# Editing a minibinder against 2-dehydropantoate 2-reductase

The target is 2-dehydropantoate 2-reductase from Lactobacillaceae.

Target sequence: MSKVVFNAVCNTLCTMFEIQMCQFIAYDGVREMARQLFDEAFDACERAGIYLIESCQEETDSVISISQAYKYHYPSMYQDFSKGRPTEVDYINGYIAKLGRAHDYICKTHEFVVHEVHLAETMRQFK

Starting binder: SKKEEVQKIIKKASTSLNRPIKSYEESAADDDDDDDDARERRGYYELLLFFRARLRRLSRLVSQ

Predicted structure:
């Protein structure tokens, strides 16, 4: 679960903004979006009775540390997207959003990024 | 049709922005001026507005 939550932030944001891991902290507002994604995932897991070993703050700090360590790395979701393949956003952010809804919690930021990635996937065909 | 598919996705994405924009609207009005966290919250609000404006423009282009 912790790896799914980490990927729900890093893979999705890098794909949505078309950035490398090292650019993650360079843009105003992107860290806050990451925090919202982490907060919602932790809240959904808490409601579902799923224990996460690391805290939301530790996961957020891990993203910063990992992005600095792998600064020129493109995550697998971005690689799939850039090659015209369907992404796995439904199985990462979509899974978290469904988990939340099953427990009366709306993961609003996860639902938004799912729709944005779907739009980007669809718009590739209209160039 | 593909046009209808795109319009449906735009509508879903636009609807998804309503709650986040409203949640962060107060952050844009907050005069807490030099706090790094406040700057990040304001930056996020502006990012949400950017997405909304982009979706509205795309919706008009697809509707023609």
């Amino acid at each position: 679960m912790s790896k799914v939550v980490f990927n729900a932030v890093c893979n999705t944001l890098c794909t949505m903004f078309e950035i490398q891991m090292c650019q993650f902290i360079a843009y105003d507002g992107v860290r806050e979006m990451a925090r919202q994604l982490f907060d919602e995932a932790f809240d959904a897991c808490e409601r579902a009775g799923i224990y996460l070993i690391e805290s939301c703050q530790e996961e957020t700090d891990s993203v910063i540390s990992i992005s600095q360590a792998y600064k020129y790395h493109y995550p697998s979701m971005y690689q799939d997207f850039s090659k015209g393949r369907p992404t796995e956003v439904d199985y990462i952010n979509g899974y978290i959003a469904k988990l939340g809804r099953a427990h009366d919690y709306i993961c609003k930021t996860h639902e938004f990024v799912v729709h944005e990635v779907h739009l980007a996937e669809t718009m590739r065909q209209f160039k | 049709s593909k046009k209808e598919e795109v319009q449906k996705i735009i509508k879903k994405a636009s609807t998804s922005l309503n709650r986040p924009i409203k949640s962060y609207e107060e952050s844009a009005a907050d005069d807490d001026d030099d706090d790094d966290d406040a700057r990040e919250r304001r930056g996020y609000y502006e990012l949400l507005l950017f997405f909304r404006a982009r979706l509205r423009r795309l919706s008009r282009l697809v509707s023609q």

All structures and binding effects here are model predictions, and experiments might show something different.

## 1. I9L, S16I and G43H

The first round makes three edits. In the binder's first helix, I9 packs against target L119 and S16 against target F112, while G43, in the second helix, grazes target D28 and G29.

Computed binding drops sharply, and the starting design remains the incumbent, the best so far. The model cannot place the variant reliably, so there are no new contacts to read and no way to single out one edit.

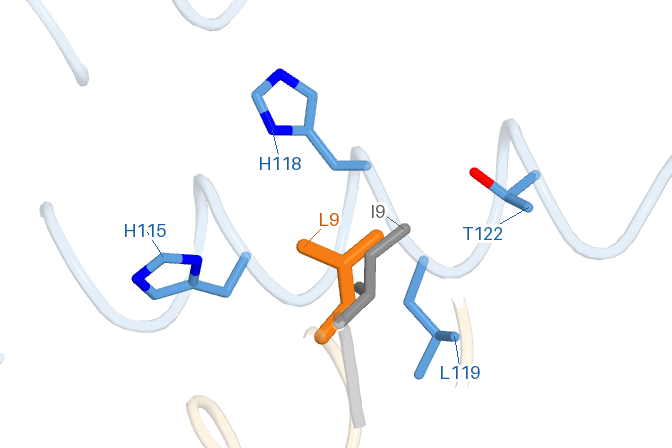
I9L near target H115, H118, L119 and T122, with the old side chain in gray, the new one in orange and target residues in blue. These views use one predicted model apiece and draw its polar contacts as dashes; some don't hold up in repeat predictions, and the text doesn't count them.

## 2. K2L

Binder K2, at the start of the first helix, lies against target F126 and is replaced by leucine.

The modelled interaction gets stronger, and this variant becomes the incumbent. L2 touches target Q125 as well as F126, while binder E5 picks up target T122 and binder R39 picks up target D28. A nonpolar side chain probably suits the exposed aromatic ring better than a flexible, charged one.

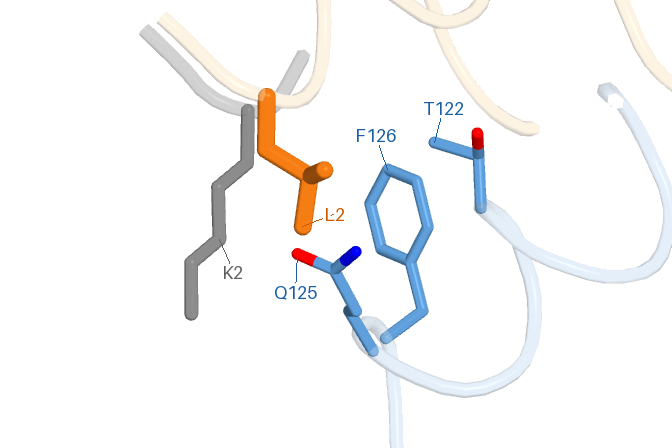
K2L with target T122, Q125 and F126.

## 3. Y24K

Binder Y24, in the first helix, hydrogen-bonds to target E32 and Q36 and rests against E32.

With lysine there, the design is far less likely to bind, by the model, and the edit is dropped. No dependable pose emerges. Lysine could in principle pair with the target's E32, but charge apparently cannot replace tyrosine's rigid ring and hydroxyl.

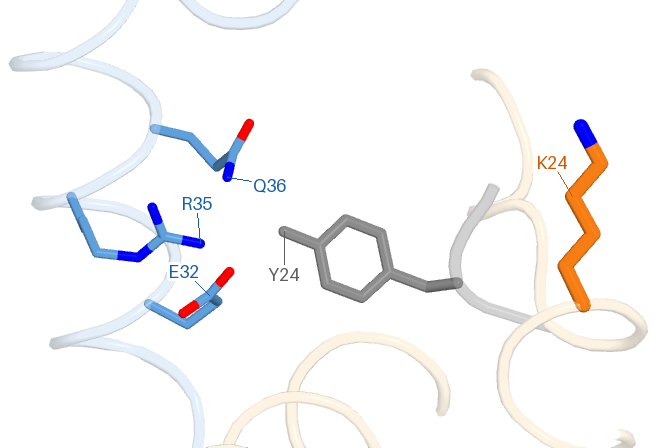
Y24K laid onto the incumbent's pose, beside target E32, R35 and Q36.

## 4. V6L

Binder V6 sits against target M123 and F126, and the edit lengthens it by one carbon.

Computed binding falls steeply, leaving the incumbent in place. The variant has no trustworthy position on the target. Leucine may be hard to accommodate among its present neighbours, though no contacts are available to confirm this.

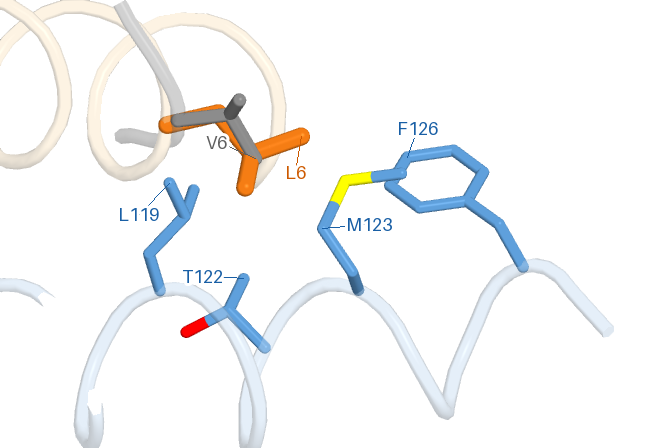
V6L with target L119, T122, M123 and F126.

## 5. V6L, I9Q and E40L

This round combines V6L, facing target M123 and F126, with two other edits. Binder I9 packs against target H115, H118, L119 and T122. Binder E40, in the second helix, forms a salt bridge with target R31 and hydrogen-bonds to the backbone of target G29 and E32, but lies near the like-charged target D28.

Computed binding goes up, and all three edits enter the incumbent. L6 keeps both of valine's partners, Q9 touches target L119 and hydrogen-bonds to target T122, and L40 lies on target D28, R31 and E32. Binder A13 shifts from target F112 to H115 and binder R19 reaches target I106 and K108, while the recent contacts with target Q125 and through binder E5 disappear.

Since V6L alone is damaging, its effect evidently depends on one or both companions. The new hydrogen bond and relief of repulsion from target D28 are plausible contributors, but neither is isolated.

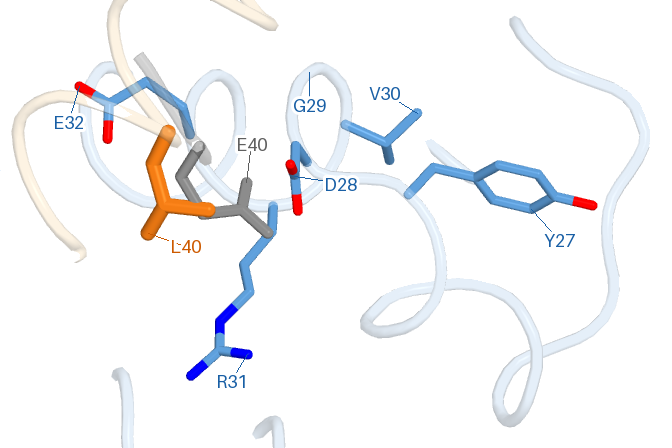
E40L with target Y27, D28, G29, V30, R31 and E32.

## 6. L55V

Binder L55, in the second helix, only brushes target E116 and L119.

Shortening it to valine leaves the modelled interaction about as strong as before, and the incumbent stands. V55 is just as peripheral, which probably explains the tolerance. Elsewhere, gains and losses seem to cancel: binder A13 gains target L119 as binder I10 loses it, for example.

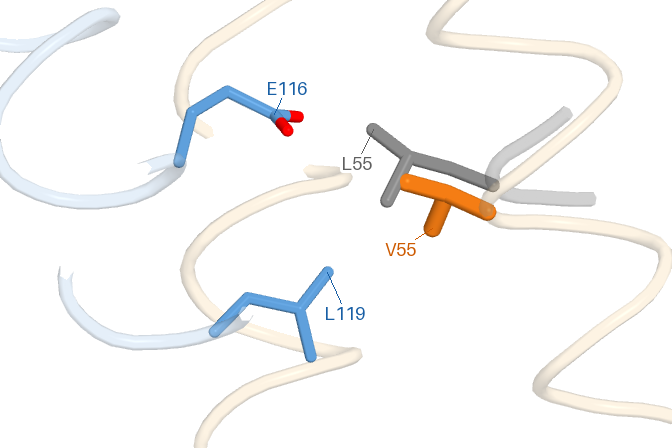
L55V with target E116 and L119.

## 7. Y44S and L58K

Both edits fall in the second helix. Binder Y44 covers target E32, M33 and Q36 and hydrogen-bonds to target T109, and binder L58 meets target L119 and M123.

The model rates this pair much less likely to bind, so neither is kept. It finds no convincing complex. Serine removes a broad ring and lysine brings charge to a nonpolar patch, and either could be responsible.

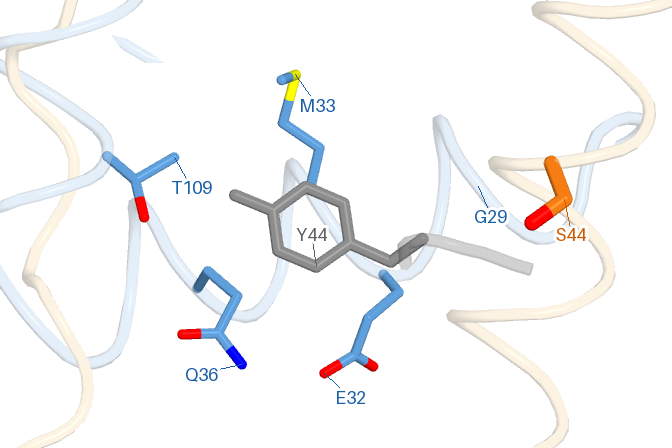
Y44S laid onto the incumbent's pose, with target G29, E32, M33, Q36 and T109.

## 8. P20D and F51I

Binder P20, in the first helix, touches target K108. Binder F51, in the second, nestles among target M16, F17, F112 and E116.

The modelled interaction becomes far weaker, and both edits are discarded. The binder's placement is uncertain. Isoleucine may underfill the largely hydrophobic site that holds the phenyl ring, but losing proline could also alter the backbone.

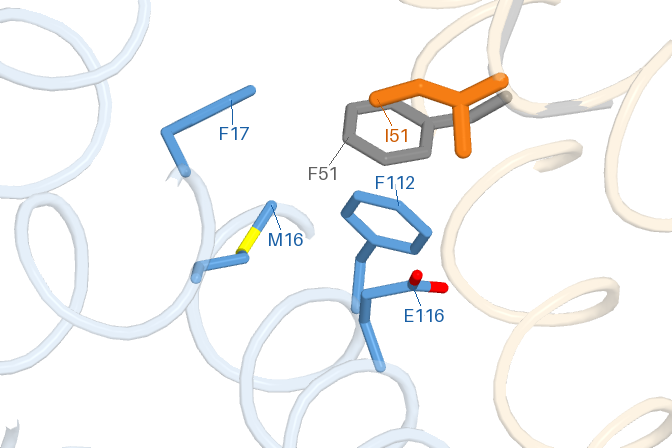
F51I laid onto the incumbent's pose, with target M16, F17, F112 and E116.

## 9. E5K and S16T

In the first helix, binder E5 has no consistent partner on the target, and binder S16 rests on target F112.

This variant is more likely to bind, by the model, and takes over as the incumbent. K5 only skims target T122, whereas T16 contacts target E111, F112 and H115. Binder Q9 adds a hydrogen bond to the backbone of target H118, binder L47 gains target V30, and binder L40 loses target R31. Threonine's extra methyl may fill a small gap, although the charge reversal at position 5 could matter too.

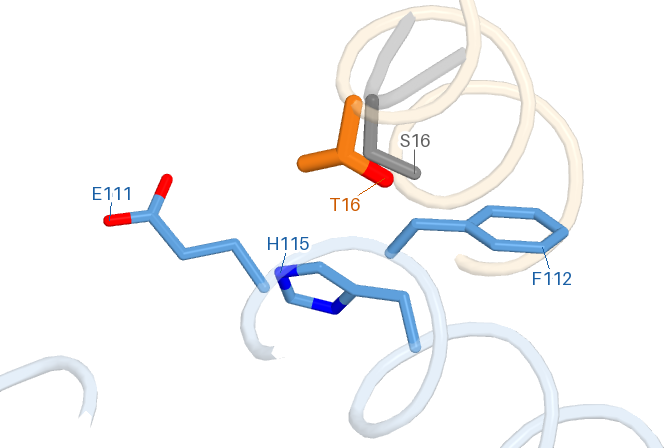
S16T with target E111, F112 and H115.

## 10. K12I

Binder K12, in the first helix, lies along target H115.

Computed binding goes down with isoleucine, and lysine stays. I12 still touches the same histidine, and binder K5 settles onto target T122, so the contacts do not explain the decline.

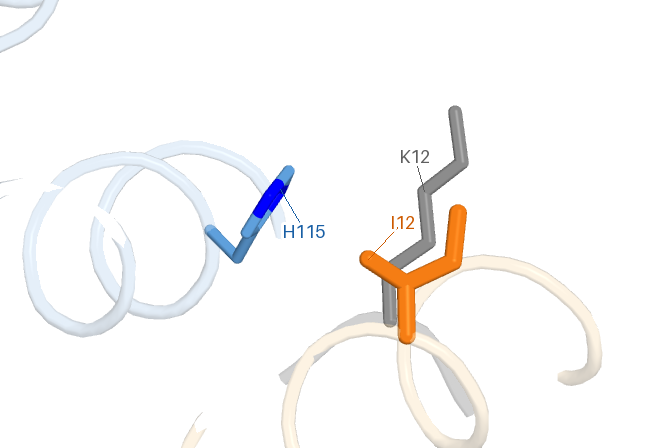
K12I with target H115.

## 11. R19S

Binder R19, in the first helix, packs against target I106 and K108, with its positive charge close to target R101.

Serine weakens the modelled interaction and is not retained. S19 makes no lasting contact, binder T16 loses target H115, and binder R41 loses target E32. The reach of arginine's long chain seems to be worth more than any repulsion it brings.

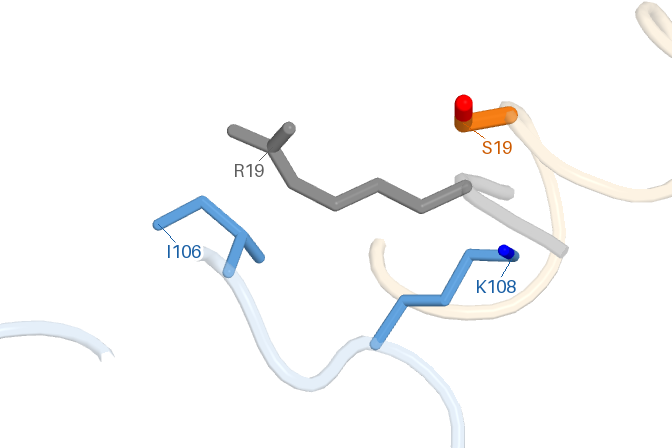
R19S with target I106 and K108.

## 12. L17W and Y44E

Binder L17, in the first helix, leans on target F112. Binder Y44 spans target E32, M33 and Q36 and hydrogen-bonds to target T109.

Computed binding is much lower, and the incumbent is unchanged. No reliable pose is found. Tryptophan may crowd its site, while glutamate gives up the ring and puts negative charge beside target E32. Both rounds that replace binder Y44 fare badly, but each includes a second edit.

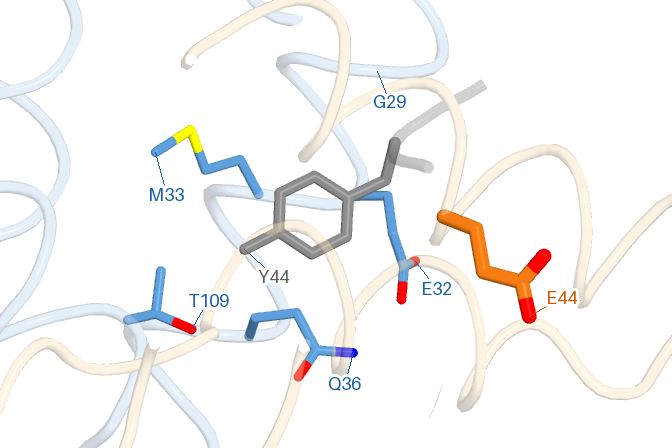
Y44E laid onto the incumbent's pose, with target G29, E32, M33, Q36 and T109.

## 13. L47K and L55E

Two leucines of the second helix become charged. Binder L47 contacts target F17, G29 and V30, and binder L55 sits at the edge of target E116 and L119.

The modelled interaction weakens greatly, and the pair is rejected. K47 keeps target F17 and G29 but loses V30, E55 lies near the like-charged target E116, and binder Q9 loses its bond to the backbone of target H118. Charge on a nonpolar patch and repulsion between acids are both plausible costs.

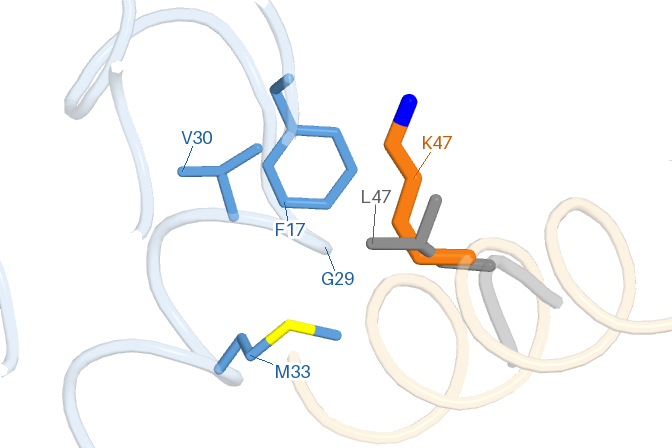
L47K with target F17, G29, V30 and M33.

## 14. L40V

In the incumbent, binder L40 rests against target D28.

The valine variant is less likely to bind, by the model, so leucine remains. V40 touches target D28 and E32, and binder Y44 gains target G29. These added contacts do not account for the loss, which may reflect valine's poorer fit to a helical backbone.

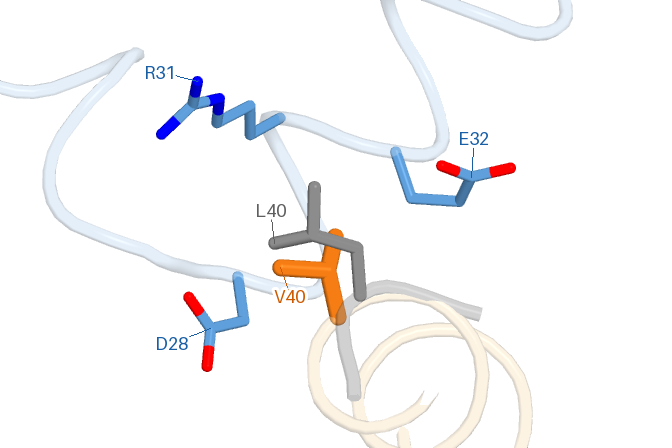
L40V with target D28, R31 and E32.

## 15. L58F

Binder L58, packed against target L119 and M123, changes to phenylalanine.

Computed binding plunges, and the edit is set aside. The model cannot settle on a bound arrangement. Both residues are hydrophobic, so the likely problem is the size and rigid shape of the ring.

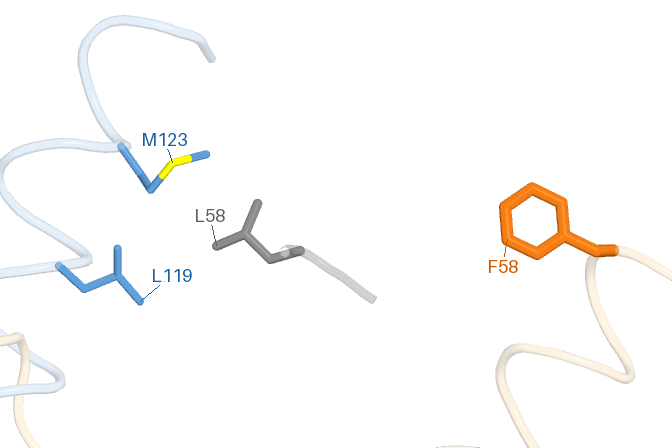
L58F laid onto the incumbent's pose, with target L119 and M123.

## 16. G43A

Binder G43 makes only glancing contact with target D28 and G29.

Adding a methyl group leaves computed binding essentially level, and the incumbent keeps glycine. A43 packs against target D28, suggesting room for a small side chain but little to gain from it.

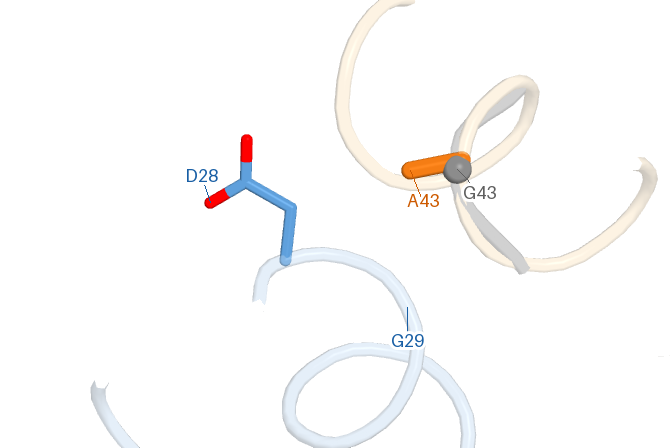
G43A with target D28 and G29.

## 17. L55Q and L58F

Binder L55 lightly touches target E116 and L119, and binder L58 packs on target L119 and M123.

By the model, the double edit is far less likely to bind, and it is not carried forward. Again the pose is unresolved. L58F alone causes a large loss, so this round shows only that L55Q does not rescue it.

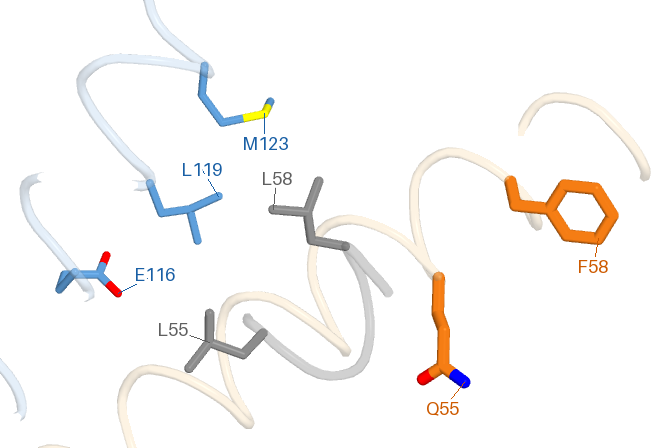
L58F and L55Q laid onto the incumbent's pose, with target E116, L119 and M123.

## 18. Q9L

Binder Q9 lies against target L119 and hydrogen-bonds to target T122 and the backbone of target H118.

With leucine, the modelled interaction is much weaker, and glutamine stays. The variant has no credible pose. Leucine cannot make either hydrogen bond, but isoleucine, which also cannot, sits here in the starting design, so shape probably matters as well. Leucine at this position also features in the large drop of round 1.

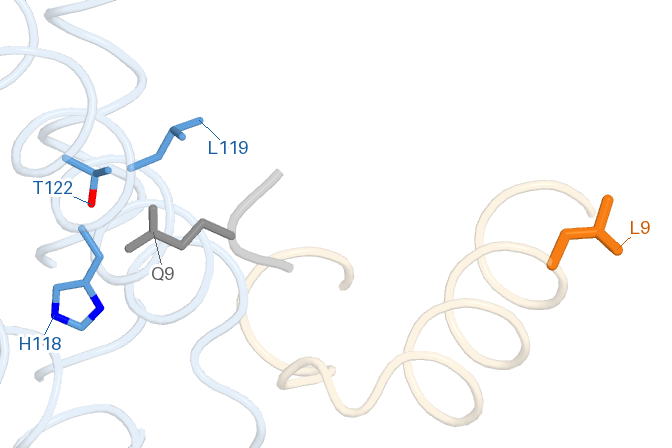
Q9L with target H118, L119 and T122.

## 19. A13H and L47G

Binder A13 sits against target H115, and binder L47 covers target F17, G29 and V30.

Computed binding goes down by a wide margin, and the incumbent holds. The model offers no firm placement. Histidine may be too large for alanine's space, while glycine removes a hydrophobic contact and can loosen the helix; their effects cannot be separated.

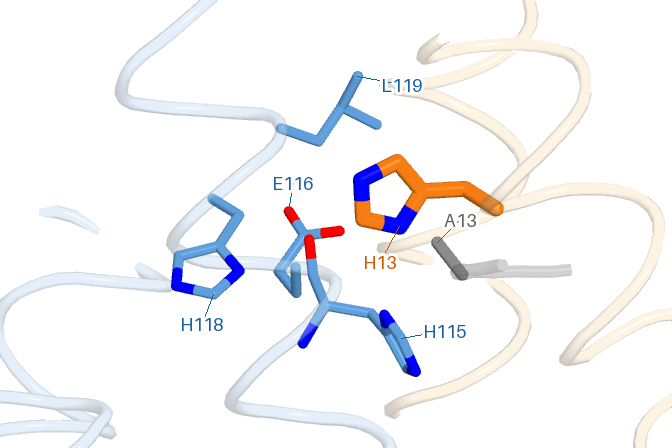
A13H with target H115, E116, H118 and L119.

## Final design

The best design is the incumbent from round 9, carrying K2L, E5K, V6L, I9Q, S16T and E40L. By the model, it is far more likely to bind than the starting design, and its interface is predicted with confidence.

Final sequence: SLKEKLQKQIKKASTTLNRPIKSYEESAADDDDDDDDARLRRGYYELLLFFRARLRRLSRLVSQ

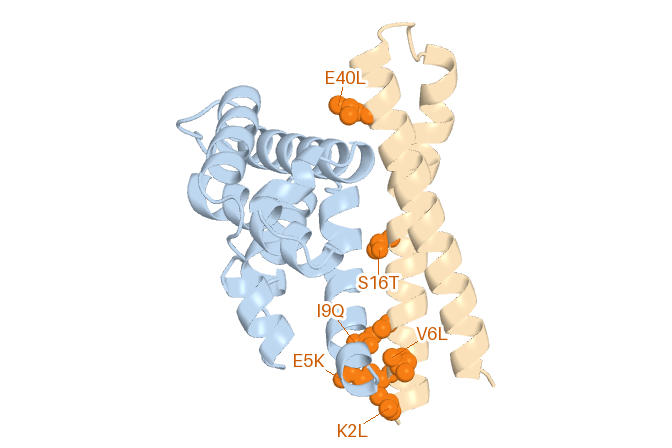
The whole final complex, with the target in pale blue, the binder in pale orange and side chains that differ from the start as orange spheres.

## What the predictions favor

The predictions favor closely fitted side chains along the target helix that carries F112, H115, L119, M123 and F126. Binder L2, L6, I10, L17 and L58 supply nonpolar packing, with leucine at 6 accepted only alongside other edits. Binder Q9 adds hydrogen bonds to target H118 and T122, small A13 and T16 sit against target H115, and long K12 and R19 are preferred to the shorter replacements tried.

On the neighbouring surface, the model places aromatic binder F51 against target M16, F17 and F112, binder L47 against target F17 and V30, and binder Y44 across target E32, M33 and Q36. These three are changed only in paired edits, so their individual importance is inferred. Near target D28, leucine is favored over valine at binder position 40, while binder positions 43 and 55 tolerate conservative changes.

The predictions argue against leucine at binder position 9, lysine at 24 and phenylalanine at 58. Less directly, they discourage charge on the nonpolar patches and an acid beside target E32 or E116. Extra hydrophobicity or extra contacts alone do not reliably raise computed binding.